The site on this target, a bacterial four helix bundle protein, poses a problem of mixed chemistry. Its helices display aromatic rings among charged and polar side chains, so a binder must cover greasy surface without stranding polar groups away from water. The binder here is a nanobody.

Target sequence: MDEKYHEKLKRIMDEYVHLIYKLTKTFPKDELFGVVSQLRRAALSVILNYIEGYARLKNKININFLEISYGSLQESKYLVQFSFAEGYLLENDFRRADILASEIGAMLWATLNNKRSDT

Starting nanobody: QVQLVESGGGLVQAGGSLRLSCTASGRTSSIYEVAWFRQAPGKEREFLATVNWANGITYYMDSVKGRFTISRDKGKNTVYLQMDSLKPEDTAVYYCTALLIENLRKDYWGQGTQVTVSS

All structures and binding changes come from computation on predicted interfaces, not from measurement. Numbering is sequential along each chain and follows no antibody scheme. Each mutant is made from the parent, the best design so far, which stays in place unless a replacement is stated.

## Mutant 1

Q: Suppose R105Y and D107S are introduced into CDR3. What happens to binding?

A: Probably little change. Tyr105 keeps arginine's packing on target Glu67 and Ile68 and adds Gly71, but loses a backbone hydrogen bond to Arg116. Ser107 still bonds to target Trp109, without aspartate's links to Asn113 and Arg116. The added packing and a new hydrogen bond from binder Glu44 to target Asn114 may offset these losses.

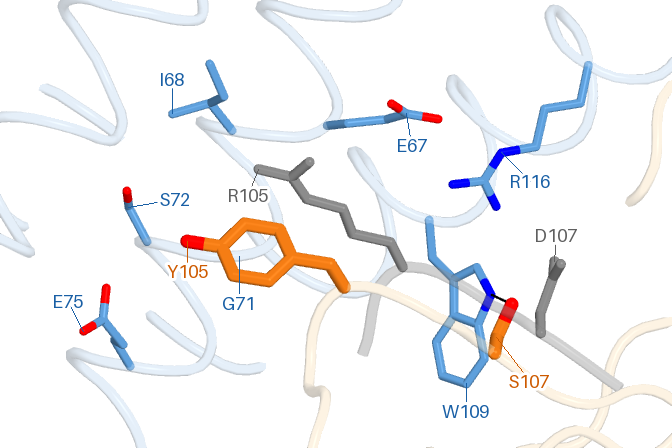
R105Y and D107S near target Glu67, Ile68, Trp109 and Arg116, with old side chains gray, new ones orange and target residues blue. Throughout, dashed lines are the polar contacts of just the one model drawn; the text follows the consensus of the predictions, so the two can differ.

## Mutant 2

Q: Does pairing E33N in CDR1 with D107S hurt binding?

A: Yes, predicted binding suffers greatly. In the parent, Glu33 and Asp107 form salt bridges with target Lys77 and Arg116, respectively. Removing both charges may be too costly, although the mutant has no reliable structure to confirm this.

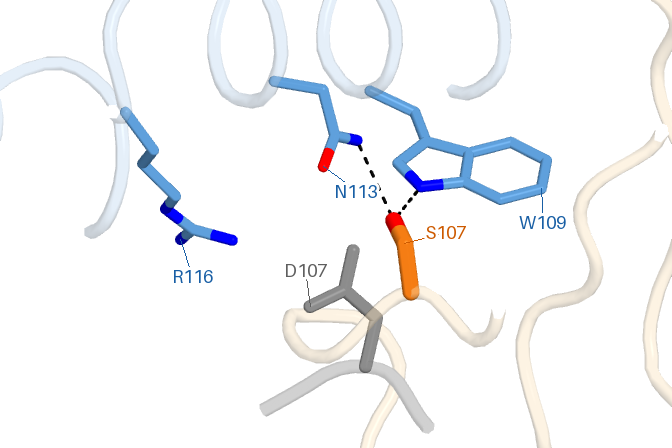
D107S beside target Trp109, Asn113 and Arg116.

## Mutant 3

Q: With Y32F in CDR1 and Y59K in CDR2, does the binder become less sticky?

A: Yes, far less in the prediction, and its placement is uncertain. The parent's Tyr32 hydrogen-bonds to target Gln74, while its Tyr59 lies against target Ser102, Glu103 and Ala106 and bonds to Glu103. Flexible lysine may replace that flat ring poorly, but the mutations cannot be judged separately.

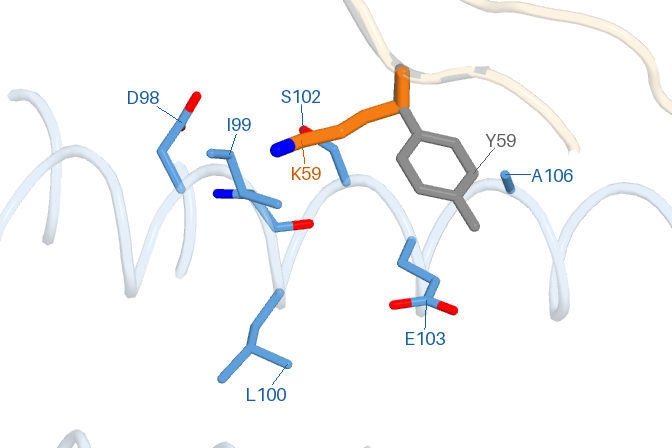
Y59K laid onto the parent's pose, near target Ser102, Glu103 and Ala106.

## Mutant 4

Q: Suppose Y32H is introduced alone. How does binding respond?

A: It is expected to weaken. Binder Tyr32 both packs against and bonds to target Gln74, and the smaller, more polar histidine may cover that surface less well. Its own contacts cannot be assigned reliably.

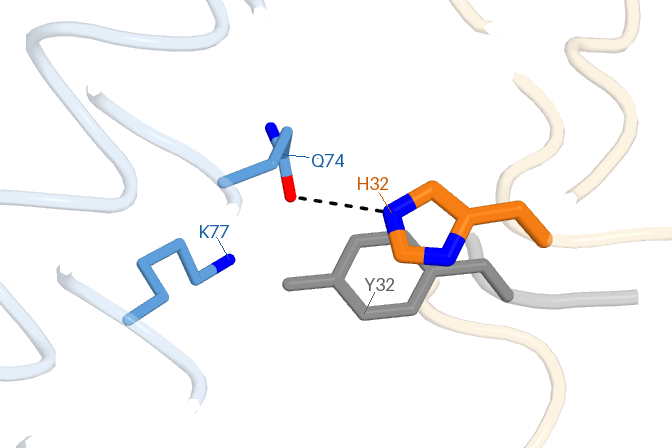
Y32H beside target Gln74 and Lys77.

## Mutant 5

Q: Do A98F and L99Y in CDR3 hurt binding?

A: Yes, modelled binding falls sharply. The parent's Ala98 only grazes target Trp109, while its Leu99 rests on target Tyr70 and Trp109. Two added rings may crowd this area or distort the loop, but no dependable pose emerges.

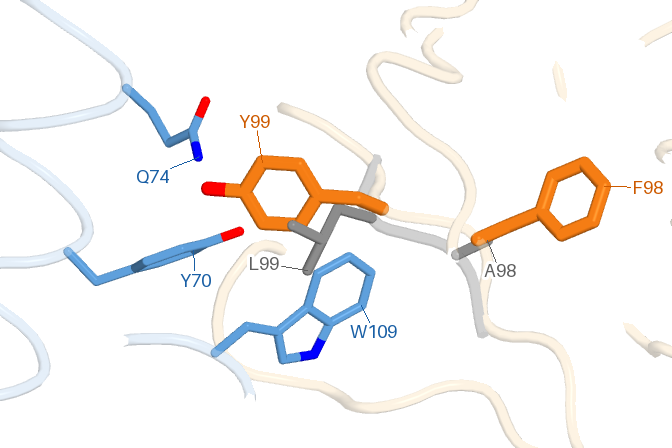
A98F and L99Y overlaid on the parent's pose, with target Tyr70, Gln74 and Trp109.

## Mutant 6

Q: With L99W alone, is the binder less sticky?

A: Yes, it is predicted to be less sticky. Tryptophan is hydrophobic like leucine but much bulkier, which suggests limited room beside target Tyr70 and Trp109. Where the new ring settles is unclear.

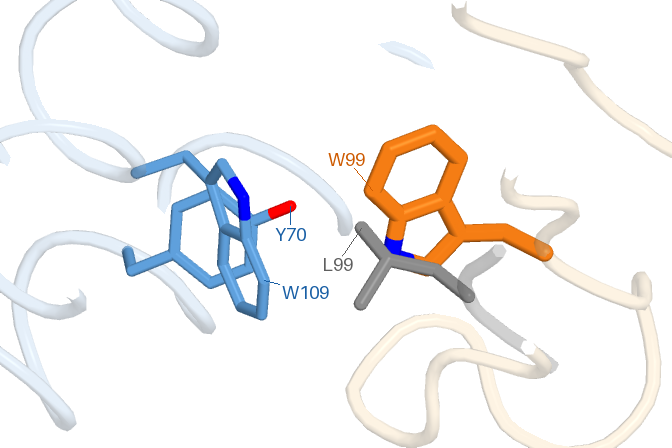
L99W next to target Tyr70 and Trp109.

## Mutant 7

Q: Suppose the binder receives Y59N and R105D. What happens to binding?

A: Computed binding weakens, and the pose is unresolved. The binder gives up the ring lying on target Ser102, Glu103 and Ala106, and gains an acid where arginine packed against target Glu67. Lost packing or charge repulsion could each contribute.

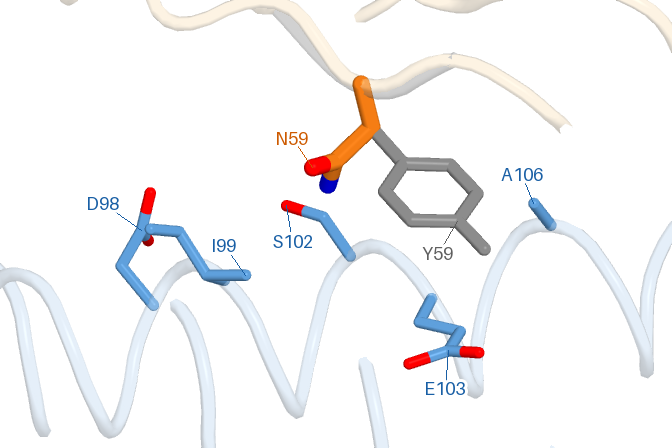
Y59N placed on the parent's pose, near target Ser102, Glu103 and Ala106.

## Mutant 8

Q: Does combining Y32N with Y59N hurt binding?

A: Yes, it hurts predicted binding. The parent's tyrosines offer both packing and hydrogen bonds, at target Gln74 and Glu103. Asparagine can form hydrogen bonds too, but probably lacks the reach and surface. No trustworthy structure is available to check this.

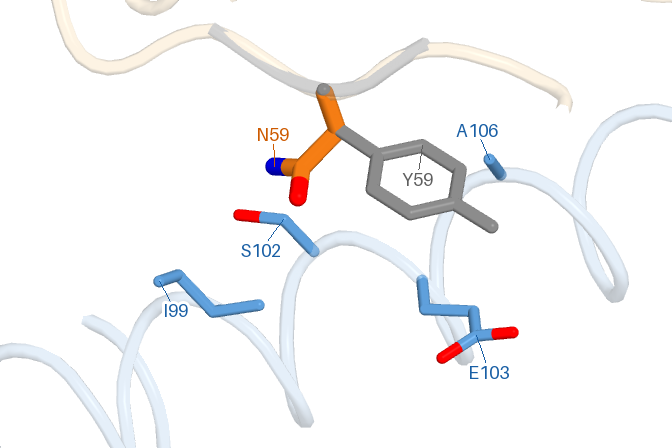
Y59N superimposed on the parent's pose, with target Ile99, Ser102, Glu103 and Ala106.

## Mutant 9

Q: With N55G and Y59P in CDR2, does the binder lose stickiness?

A: Yes, it is expected to, and it cannot be placed with confidence. Binder Asn55 only brushes target Gln81, Phe94 and Asp98, so glycine has little contact to lose. Proline removes the binder's Tyr59 ring and a backbone hydrogen bond donor, though either mutation might disturb the backbone.

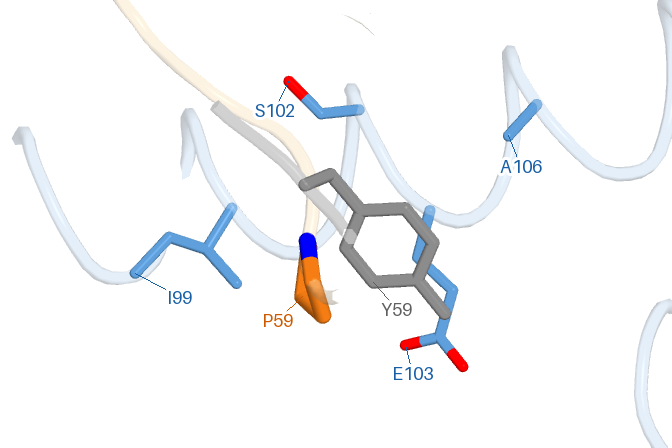
Y59P laid onto the parent's pose, beside target Ser102, Glu103 and Ala106.

## Mutant 10

Q: Suppose V34A enters CDR1 and N55Y enters CDR2. What happens to binding?

A: It is predicted to improve, and this mutant becomes the parent. Binder position 34 makes no steady contact before or after. Tyr55 replaces a glancing touch with packing on target Gln81, Phe84 and Phe94. Matching a ring to this aromatic patch plausibly helps, although N55Y is not tested alone.

The pose also shifts. Binder Tyr32, Asn52 and Ile57 gain contacts with target Tyr78, Gln81 and Arg95, respectively. Binder Ala35 and Thr97 leave target Trp109, and binder Phe37 leaves target Ala110.

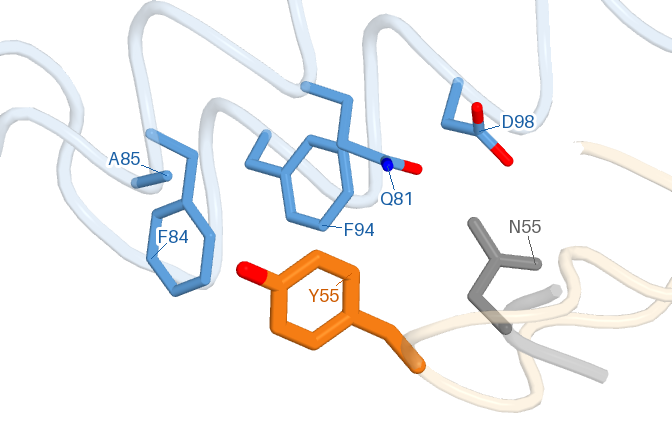
N55Y among target Gln81, Phe84 and Phe94.

## Mutant 11

Q: Does E33N alone hurt binding?

A: No, modelled binding is essentially unchanged. The salt bridge to target Lys77 disappears, but the binder adopts a different pose in which Asn33 meets target Ala106 and Trp109. The tie therefore does not show that the bridge is dispensable in the parent's pose.

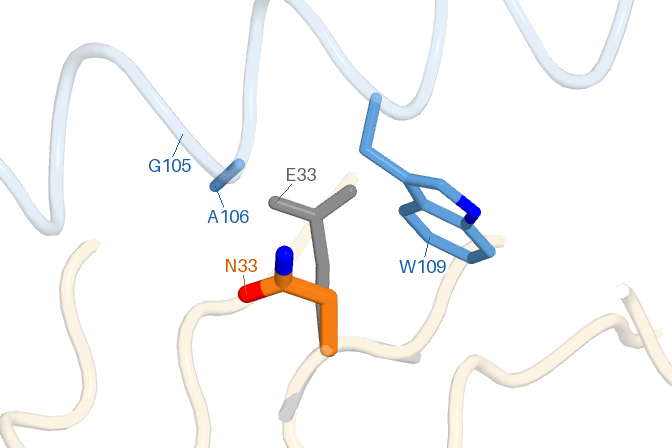
E33N near target Gly105, Ala106 and Trp109, with the old binder laid onto the new pose.

## Mutant 12

Q: With N52R in CDR2 and R105Y, is the binder less sticky?

A: Yes, much less by computation, with no settled pose. The parent's Asn52 hydrogen-bonds to target Gln81, and its Arg105 now lies on target Gly71. A long, charged arginine may not fit where the short amide does, but either mutation could be responsible.

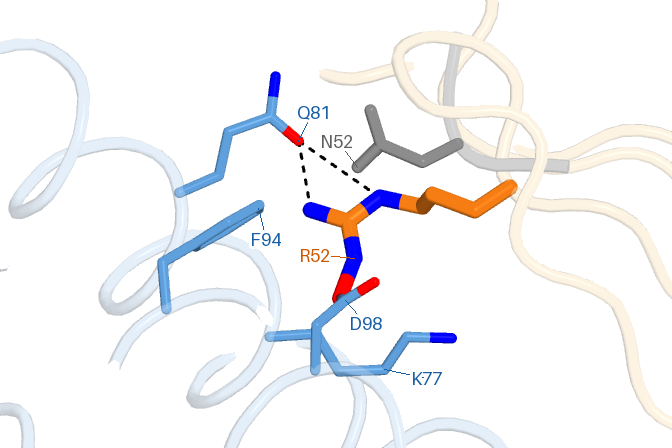
N52R near target Lys77, Gln81, Phe94 and Asp98.

## Mutant 13

Q: Suppose E33H and Y59G are introduced. How does binding fare?

A: The prediction is weaker binding. His33 trades the salt bridge for packing on target Lys77 and a hydrogen bond to Asp98. Gly59 loses the packing on target Ser102 and Glu103 and merely skims Arg95 and Ile99. The pose shifts, bringing binder Asn52 onto target Phe94 and taking binder Tyr55 off it. The new contacts apparently fail to repay the losses.

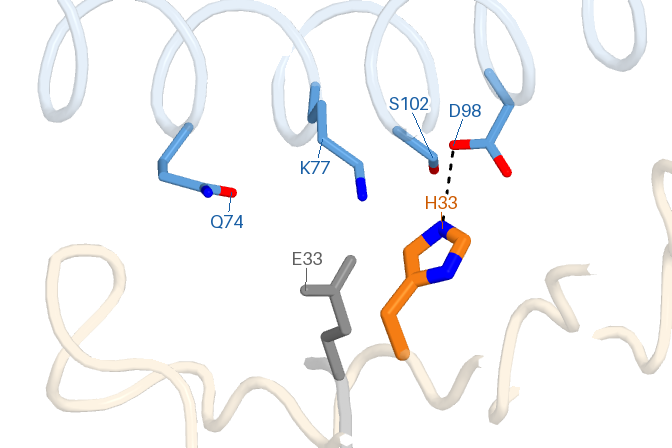
E33H beside target Lys77 and Asp98.

## Mutant 14

Q: Do N52T and R105A hurt binding?

A: Yes, the predicted loss is large. Threonine may not reach target Gln81 as asparagine does, and alanine offers far less surface than arginine to lay over target Gly71. Both explanations are tentative because the mutant's placement is uncertain.

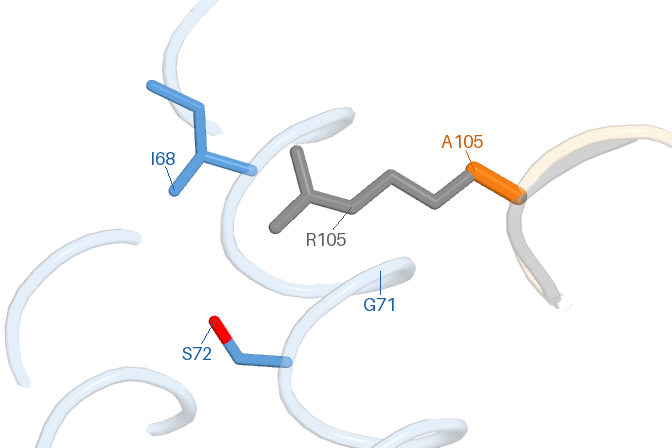
R105A overlaid on the parent's pose, near target Ile68, Gly71 and Ser72.

## Mutant 15

Q: With L99N and D107V in CDR3, does the binder become less sticky?

A: No, it is predicted to be stickier, and it becomes the parent. Since the pose shift in mutant 10, binder Leu99 sits against target Gln74, and Asn99 turns that contact into a hydrogen bond. Binder Asp107 only grazes target Tyr70 and Trp109, and Val107 has no steady contact. Pairing amide with amide may help, as may shedding a little-used charge.

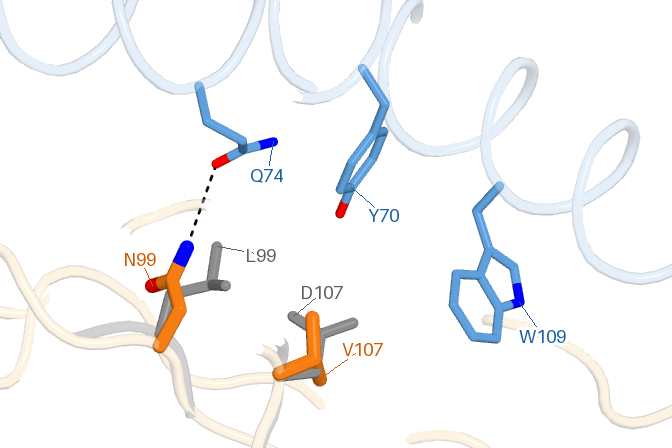
L99N and D107V with target Tyr70, Gln74 and Trp109.

## Mutant 16

Q: Suppose Y55F is introduced. What happens to binding?

A: It is expected to weaken greatly. Phe55 still packs against target Gln81, Phe84 and Phe94, but binder Asn52 loses its hydrogen bond to target Gln81, and binder Ile57 leaves target Asp98. The tyrosine hydroxyl may support the loop's arrangement indirectly, since the ring's own contacts do not explain the drop.

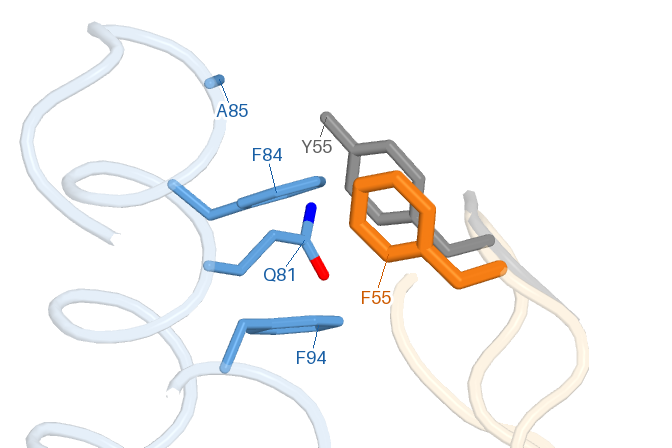
Y55F among target Gln81, Phe84, Ala85 and Phe94.

## Mutant 17

Q: Does Y55F together with Y59L hurt binding?

A: Yes, computed binding is far weaker, and no clear pose emerges. Leucine replaces the ring resting on target Ser102 and Glu103. Because Y55F alone already brings a large predicted loss, the effect of Y59L cannot be read here.

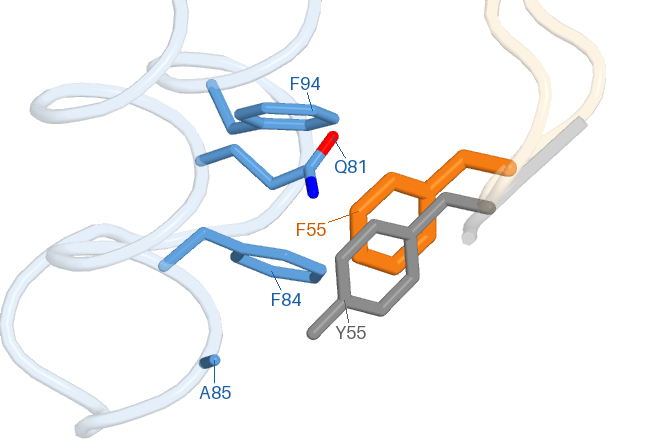
Y55F near target Gln81, Phe84 and Phe94.

## Mutant 18

Q: With Y32F alone, is the binder less sticky?

A: No, it is modelled as stickier, and it becomes the parent. Phe32 keeps the packing on target Lys77, Tyr78 and Gln81 while giving up tyrosine's hydrogen bond to the Lys77 backbone. That bond may not repay the cost of taking the hydroxyl out of water. The result also casts suspicion on Y59K in mutant 3, though that mutant has a different parent.

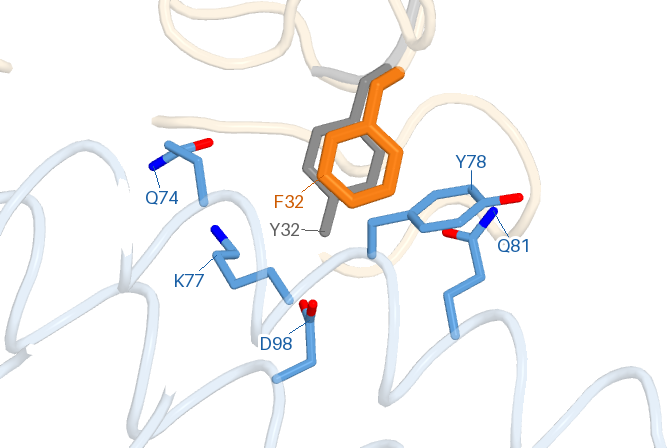
Y32F beside target Lys77, Tyr78 and Gln81.

## Mutant 19

Q: Suppose F32Y is combined with A54Y in CDR2. What happens to binding?

A: Predicted binding drops steeply, leaving the pose in doubt. F32Y simply undoes the previous gain, so the size of the loss suggests further harm from A54Y. Binder Ala54 lightly touches target Gln81, and a large ring there may crowd its neighbours.

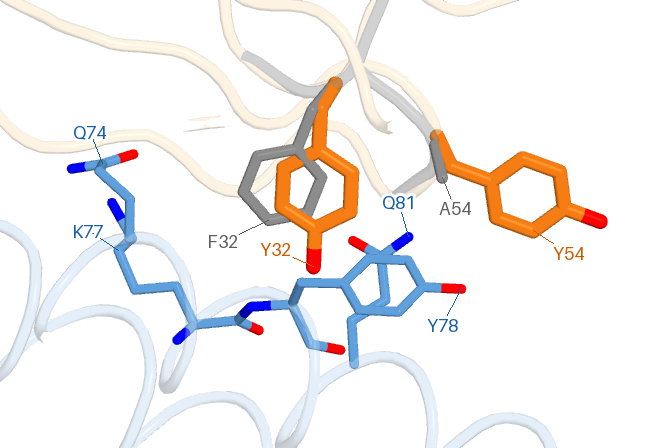
F32Y and A54Y laid onto the parent's pose, near target Lys77, Tyr78 and Gln81.

## What this target wants

The best design is mutant 18, which carries Y32F, V34A, N55Y, L99N and D107V. It is predicted to bind far better than the starting nanobody, with a confidently modelled interface.

Final sequence: QVQLVESGGGLVQAGGSLRLSCTASGRTSSIFEAAWFRQAPGKEREFLATVNWAYGITYYMDSVKGRFTISRDKGKNTVYLQMDSLKPEDTAVYYCTANLIENLRKVYWGQGTQVTVSS

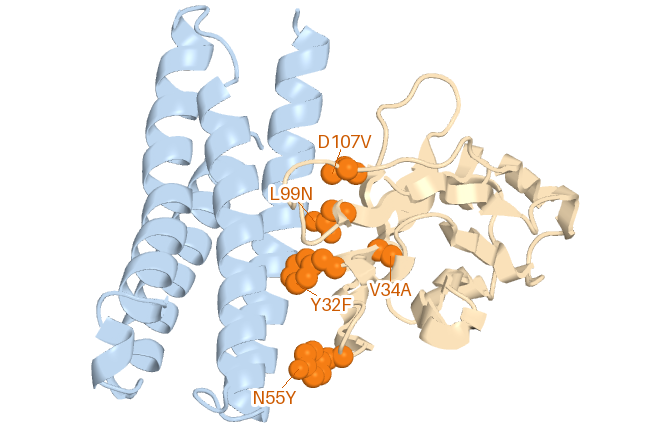
The whole final complex, with the target pale blue, the binder pale orange and side chains that differ from the start as orange spheres.

The predictions favor aromatic rings at particular binder positions. Phe32 covers target Lys77, Tyr78 and Gln81, Tyr55 covers target Gln81, Phe84 and Phe94, and Tyr59 covers target Ser102 and Glu103. Single mutations favor phenylalanine at 32 but tyrosine at 55, so each hydroxyl needs its own test. Every mutant lacking Tyr59 has weaker predicted binding, though each carries a second mutation.

Around the rings, the favored design matches polar partners. Binder Asn52 and Asn99 hydrogen-bond to target Gln81 and Gln74, while binder Glu33 and Arg105 form salt bridges with target Lys77 and Glu75. Hydrophobic side chains fill out the surface: binder Ile57 on target Phe94, binder Ile101 and Leu104 on target Tyr78, and the binder's framework Phe37 and Trp109 on the target's own Trp109.

The predictions argue against histidine at binder position 32, removal of the hydroxyl at 55 and, at least in the starting pose, large rings at 99. Less directly, they discourage replacing Asn52, Tyr59 or Arg105 once the pose has shifted, and adding bulk at 54 or 98.